Designing a minibinder against a Geodermatophilaceae histidine kinase-like protein

The target is a histidine kinase-like protein from Geodermatophilaceae, or possibly one domain of it. Its sequence is: MRDEIWSHRSAPAACAADVLWQCAPATASELTDSRARLRERLADGGPAAPGEERLDLLMLAYEELGSNALRHGLPPVEITVTLSCGTWVLDVSDGAPGREPTPAVDRDPAAGGLGLHLVARLAAAHGWDSHDGRKHVWACIDAVPDGD

The binder has 64 residues, mostly in two helices, and starts as: MTLEEEIAELYIILYMQAYAKKAYKNFVNSGDPENIHKVEYFEEVFRVLDREAEKQIKKVEEQQ

The site lies across several target helices. Thr32, Arg35 and Arg39 line one side, an acidic stretch runs from Glu52 to Glu64 around Leu60, and Leu114, Leu118, Arg121 and Leu122 line the other side. All structures and binding changes here are computational predictions, with no experiment behind them. Each design makes replacements in the binder and is compared with the reference, the best design so far.

The first design combines Ile12→Glu with Tyr41→Arg, and computed binding is about level. Binder Tyr41 rests against target Leu60 and Glu63 and hydrogen-bonds to Glu64 and the Gly115 backbone. Arginine leaves Leu60 and forms a salt bridge with Glu64, but also approaches the like charge of target Arg71, so gains and losses may cancel. Binder position 12 only grazes target Arg121 either way. The start remains the reference.

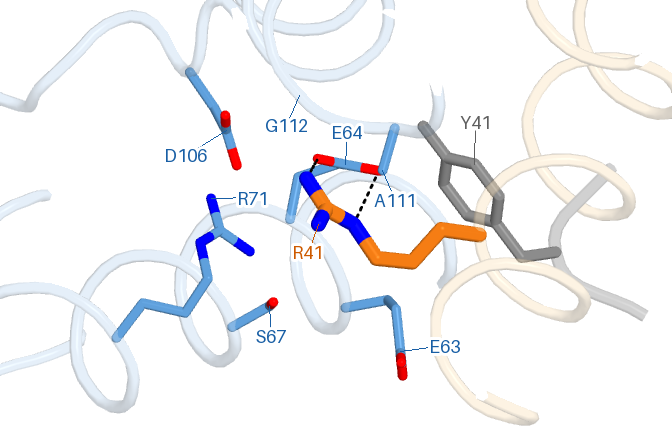
Tyr41→Arg near target Glu63, Glu64 and Arg71, with the old side chain gray, the new one orange and target residues blue. Only one of the repeated predictions is pictured each time, with dashes for its possible hydrogen bonds; only those that persist from model to model count as bonds in the text.

Glu9→Asp with Leu49→Phe underperforms in silico. In the reference, binder Glu9 pairs with target Arg121, and binder Leu49 lies against target Leu118. Aspartate has less reach and phenylalanine needs more room, but the variant cannot be placed reliably on the target, so neither explanation can be checked.

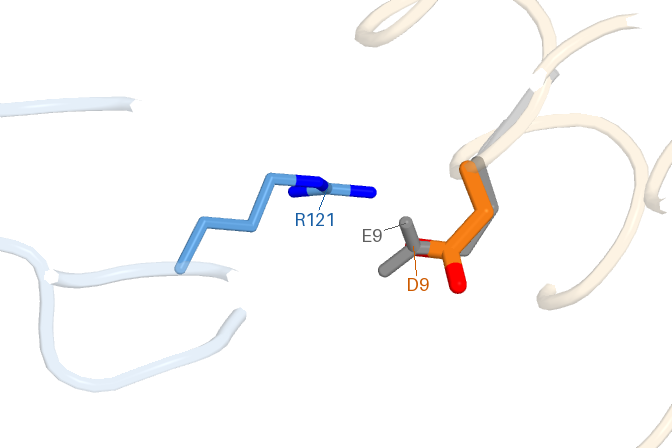
Glu9→Asp laid onto the reference pose, beside target Arg121.

His37→Arg and Glu40→Asn together are predicted to be tolerated, with no clear gain. Binder His37 sits against target Thr32, whereas arginine only brushes Thr32 and Ala28. Binder position 40 stays at the fringe of target Arg35. Binder Glu44 loses its salt bridge to target Arg39 at no evident net cost, and the reference is unchanged.

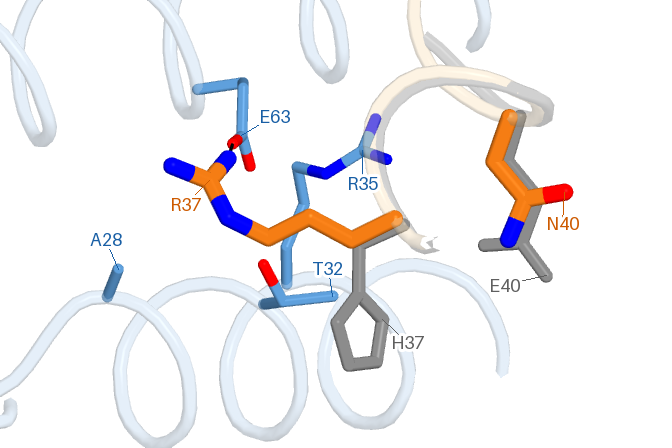
His37→Arg and Glu40→Asn near target Ala28, Thr32 and Arg35.

With Ala23→Ile and Arg51→Leu, computed binding goes down. Binder Ala23 hardly reaches target Ala110, while binder Arg51 lies along target Glu52 and Glu53 and forms a salt bridge with Asp56. No dependable pose emerges, but exchanging a positive charge for a hydrocarbon among these acids is a plausible cause.

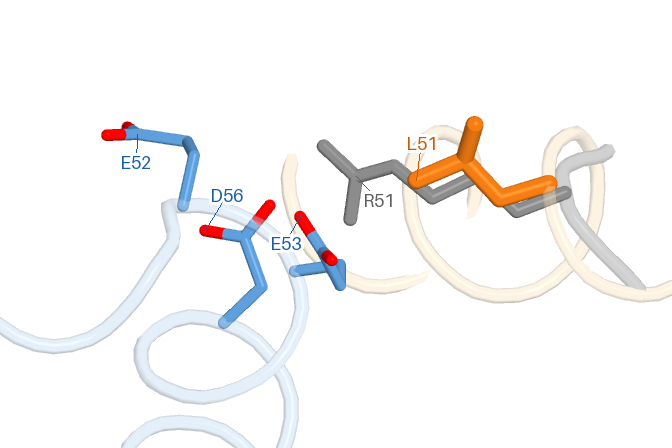
Arg51→Leu beside target Glu52, Glu53 and Asp56.

The combination of Tyr19→Arg, Arg51→Leu and Gln63→Ala is computed to be unfavorable. In the reference, binder Tyr19 leans on target Pro109, and binder Gln63 has no lasting contact. The variant's placement is again uncertain. Leucine at binder position 51 is common to this design and the previous one, which adds to the suspicion without isolating it.

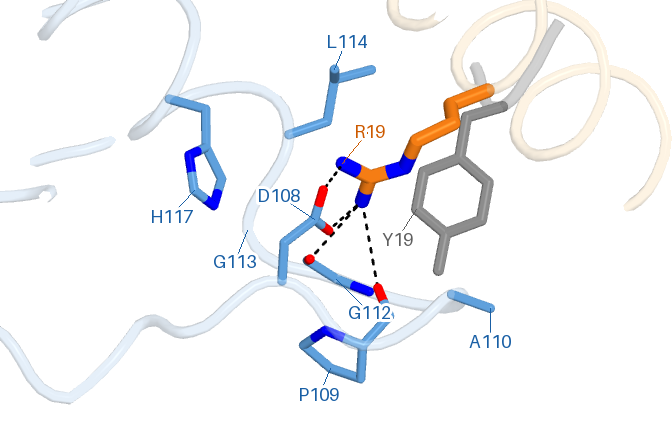
Tyr19→Arg near target Asp108, Pro109 and Leu114.

Ile12→Phe with Lys38→Gln outperforms the start in silico. Binder Lys38 has no stable partner, but glutamine hydrogen-bonds to target Thr32. The pose shifts, bringing binder His37 against target Asp33 and Ala36 and letting its backbone hydrogen-bond to Arg35, while binder Tyr41 gives up its bond to the target's Gly115 backbone. The new Phe12 only skims target Arg2. Closer seating around Thr32 may explain the gain, though either replacement could drive the shift. This design becomes the reference.

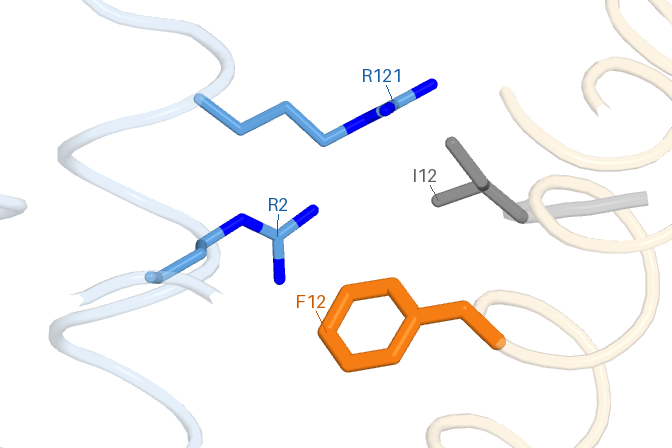
Ile12→Phe near target Arg2 and Arg121.

Asn35→His with Gln56→Ala is predicted to be severely damaging. Binder Asn35, in the loop between the helices, lightly touches target Thr32, and binder Gln56 just reaches target Arg121. Neither new residue holds a contact, and these small losses hardly explain the drop. However, binder His37 also loses its newly gained contacts with target Asp33, Arg35 and Ala36, so the cost may be indirect, perhaps through the loop's shape.

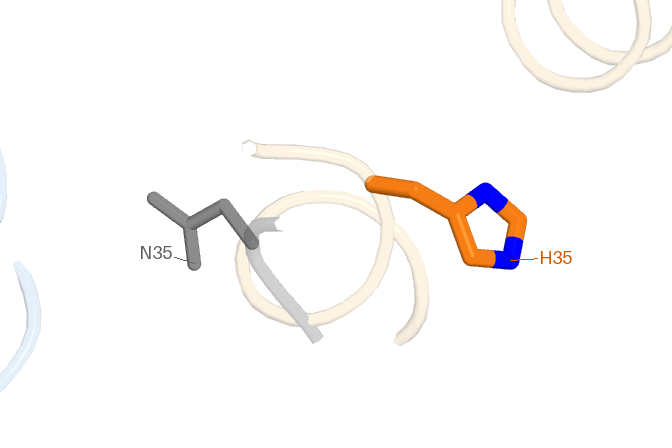
Asn35→His with the old binder laid onto the new pose, and no target residue close enough to be drawn.

Tyr19→Arg, Ala20→Lys and His37→Asn are together computed to be favorable. Binder Ala20 has no regular contact, whereas lysine reaches target Glu64 and forms a salt bridge. Binder Asn37 keeps histidine's contacts with target Thr32, Arg35 and Ala36 and adds a hydrogen bond to Asp33. Binder Glu40 also pairs with target Arg35. These polar gains presumably outweigh the loss at binder position 19, where arginine gives up tyrosine's packing on target Pro109 and Leu114 and its hydrogen bond to the Pro109 backbone. Arg19, seen earlier in a lower-ranked design, is thus acceptable in this setting. All three replacements carry forward into the new reference.

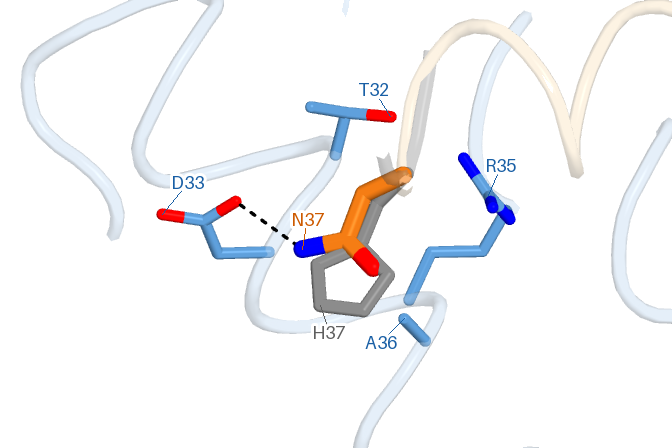
His37→Asn among target Thr32, Asp33, Arg35 and Ala36.

Computed binding falls sharply with Leu49→Asp and Glu52→Trp. In the reference, these binder residues rest on target Leu118 and Leu122, respectively. The variant has no trustworthy pose. Aspartate would put a charge against a nonpolar surface, where shedding its water is costly, and tryptophan may be too large for the space beside Leu122.

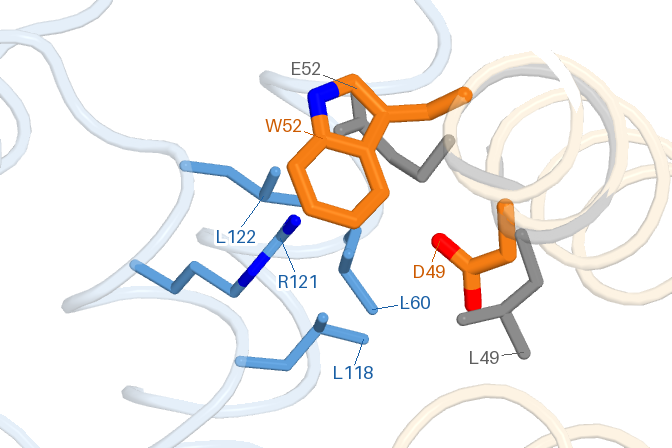
Glu52→Trp and Leu49→Asp laid onto the reference pose, near target Leu60, Leu118, Arg121 and Leu122.

Glu44→Asn with Arg47→His is expected to hurt binding badly. Binder Glu44 forms salt bridges with target Arg35 and Arg39 and lies against Met59, while binder Arg47 pairs with target Glu52 and Asp56. Asparagine offers neutral hydrogen bonds to Arg39 and the Asp56 backbone, and histidine scarcely reaches Asp56. Binder Tyr41 also slips off target Arg35 and Leu60. Although each original residue has a like-charged neighbor on the target, their long reach and ion pairs appear to matter more.

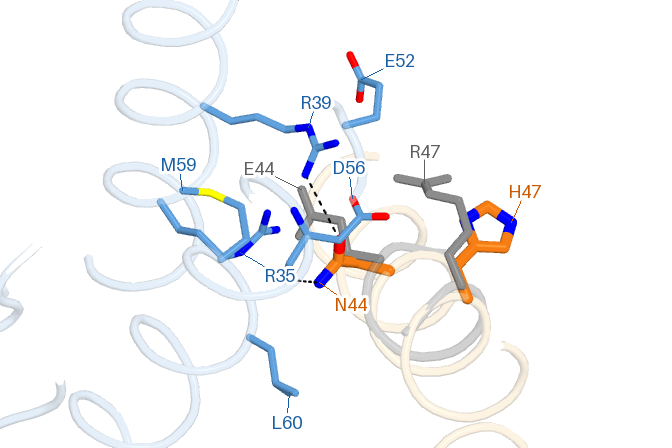
Glu44→Asn and Arg47→His near target Arg35, Arg39, Glu52, Asp56 and Met59.

The design carrying Asn37→Gln and Tyr41→Val underperforms by a wide margin in silico. Its pose is unresolved, leaving only the reference contacts to reason from. Glutamine's extra carbon could misalign the hydrogen bond that binder Asn37 makes to target Asp33. Valine can neither span target Arg35, Leu60 and Glu63 as tyrosine does nor bond to Glu64. The arginine tolerated earlier at binder position 41 is long and polar enough to engage that acid.

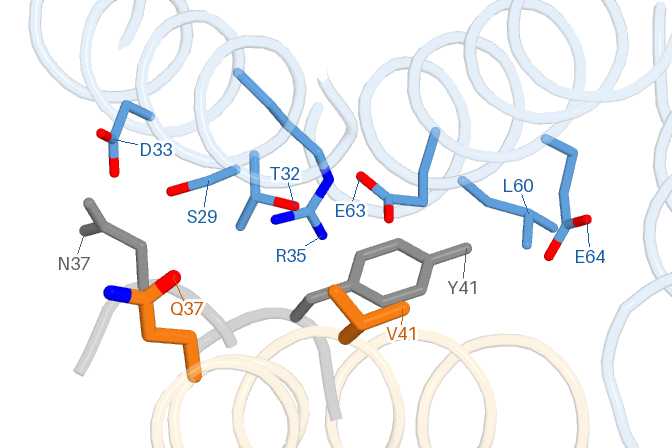
Tyr41→Val and Asn37→Gln near target Thr32, Asp33, Arg35, Leu60 and Glu64.

Met16→Val with Asn37→Leu is computed to be strongly unfavorable. Binder Met16 touches both target Leu114 and Leu118, but the shorter valine reaches only Leu114. Binder Leu37 keeps the backbone bond to target Arg35, yet leaves Ala36 and presses on Asp33 with no way to hydrogen-bond to it. Binder Glu40 also loses its pairing with target Arg35. Poorer nonpolar packing and an unsatisfied acid could both contribute.

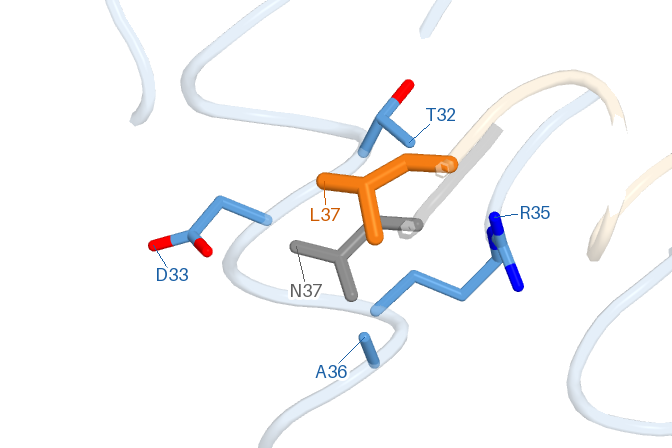
Asn37→Leu beside target Thr32, Asp33, Arg35 and Ala36.

Glu5→Val, Glu9→Val and Ile13→Glu are together expected to hurt. Binder Val9 trades glutamate's salt bridges with target Arg2 and Arg121 for packing on Leu118. Binder position 5 stays peripheral, and position 13 has no consistent contact before or after. The first helix appears to reseat: binder Phe12 moves from target His117, its partner in the reference, to Leu60 and Glu64, binder Met16 leaves target Leu114, and binder Lys20 loses its salt bridge to target Glu64. This rearrangement may cost more than the new packing returns.

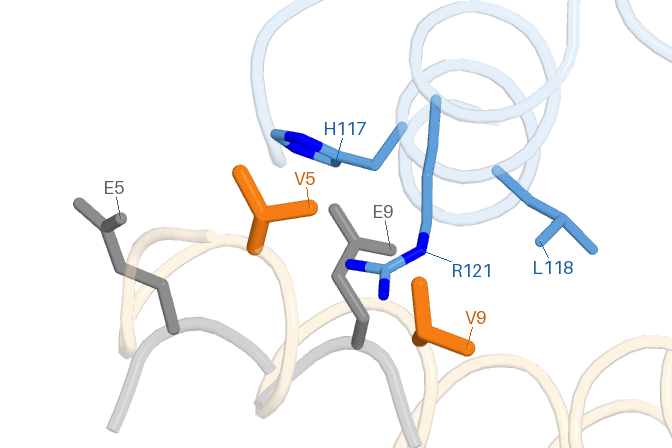
Glu9→Val and Glu5→Val near target His117, Leu118 and Arg121, with the old binder laid onto the new pose.

Phe12→Met, Glu44→Asp and Glu52→Arg send computed binding far down. The replacements remove the binder's ring from target His117, shorten the acid serving target Arg35 and Arg39, and put a long positive side chain where binder Glu52 meets target Leu122. Any of these could matter, and with no convincing pose the contacts cannot distinguish them.

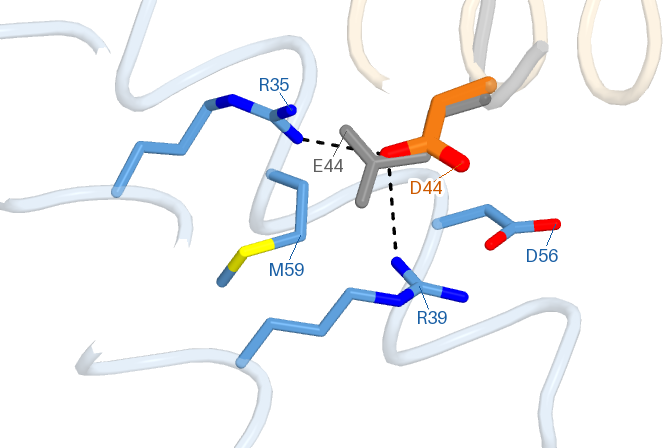
Glu44→Asp near target Arg35, Arg39, Asp56 and Met59.

Glu9→Gly with Glu52→Ala is predicted to be advantageous. Binder position 9 loses its salt bridges to target Arg2 and Arg121, and binder Ala52 retains only a light touch on target Leu122. Meanwhile, binder Phe12 gains packing on target Leu118, and binder Lys55 comes near the like charge of target Arg54. The contacts explain the gain only partly. Small residues may let the helices settle closer, which would fit the poorer designs with aspartate or valine at 9 and tryptophan or arginine at 52. Both replacements join the reference.

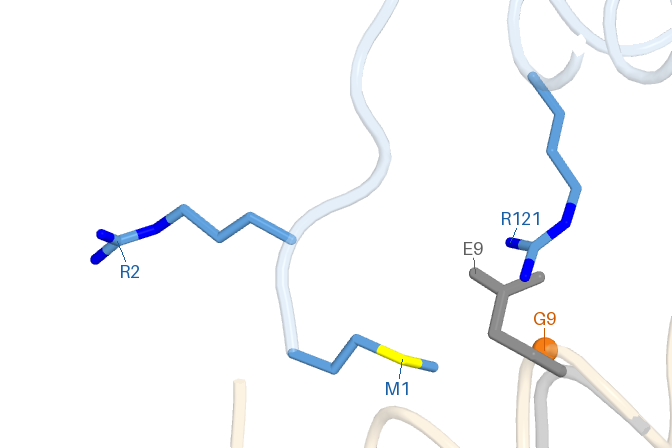
Glu9→Gly near target Met1, Arg2 and Arg121.

Tyr15→Phe, Glu44→Asp and Arg51→His are together predicted to be highly damaging. Binder Phe15 packs more fully on target Leu114 than tyrosine does. Binder Asp44 keeps the salt bridges to target Arg35 and Arg39, but no longer packs against Arg39 or Met59. Binder His51 hydrogen-bonds to target Glu53 in place of arginine's salt bridges with Glu52 and Asp56, and binder Lys55 loses its pairing with target Glu53. Weaker charge matching along the acidic stretch and lost packing at binder position 44 are both plausible causes. The reference stands.

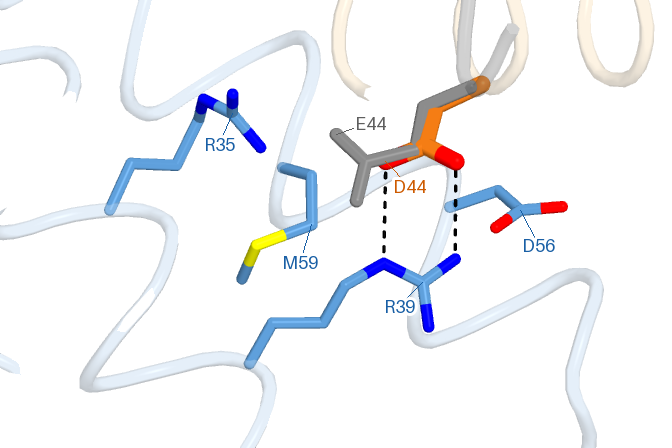
Glu44→Asp beside target Arg35, Arg39, Asp56 and Met59.

The best design overall carries Glu9→Gly, Ile12→Phe, Tyr19→Arg, Ala20→Lys, His37→Asn, Lys38→Gln and Glu52→Ala. It far outperforms the start in silico, and its interface is modelled with confidence. Its sequence is: MTLEEEIAGLYFILYMQARKKKAYKNFVNSGDPENINQVEYFEEVFRVLDRAAEKQIKKVEEQQ

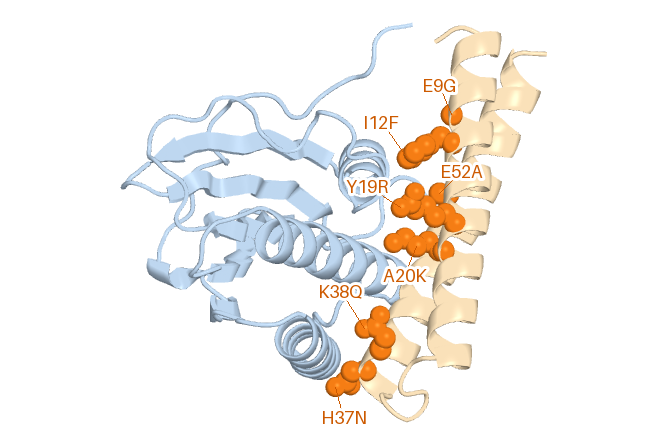
The whole final complex, with the target pale blue, the binder pale orange and side chains that differ from the start as orange spheres.

The predictions favor a binder with a nonpolar center and well-matched polar edges, though every replacement was made alongside others and single-position preferences remain inferences. In the center, binder Phe12 covers target His117, Leu118 and Arg121, Met16 meets Leu114, Val48 rests on Leu57 and Leu60, and Leu49 meets Leu118. Binder Tyr41 lays its ring on target Leu60 and shares Glu64 with binder Lys20. At one edge, the neutral amides of binder Asn37 and Gln38 suit target Asp33 and Thr32. A full-length glutamate at binder position 44 serves target Arg35 and Arg39, while binder Arg47, Arg51 and Lys55 answer target Glu52, Glu53 and Asp56. Small residues are favored as a pair at binder positions 9 and 52.

The predictions argue against shortening or neutralizing binder Glu44, removing the positive charge at 47 or 51, placing valine at 16 or 41, and using leucine or glutamine at 37. They also disfavor charge or extra bulk at 49 and large side chains at 52. Binder Asn35 and Gln56 are best left in place, since changing them together is computed to be very costly despite their light contacts.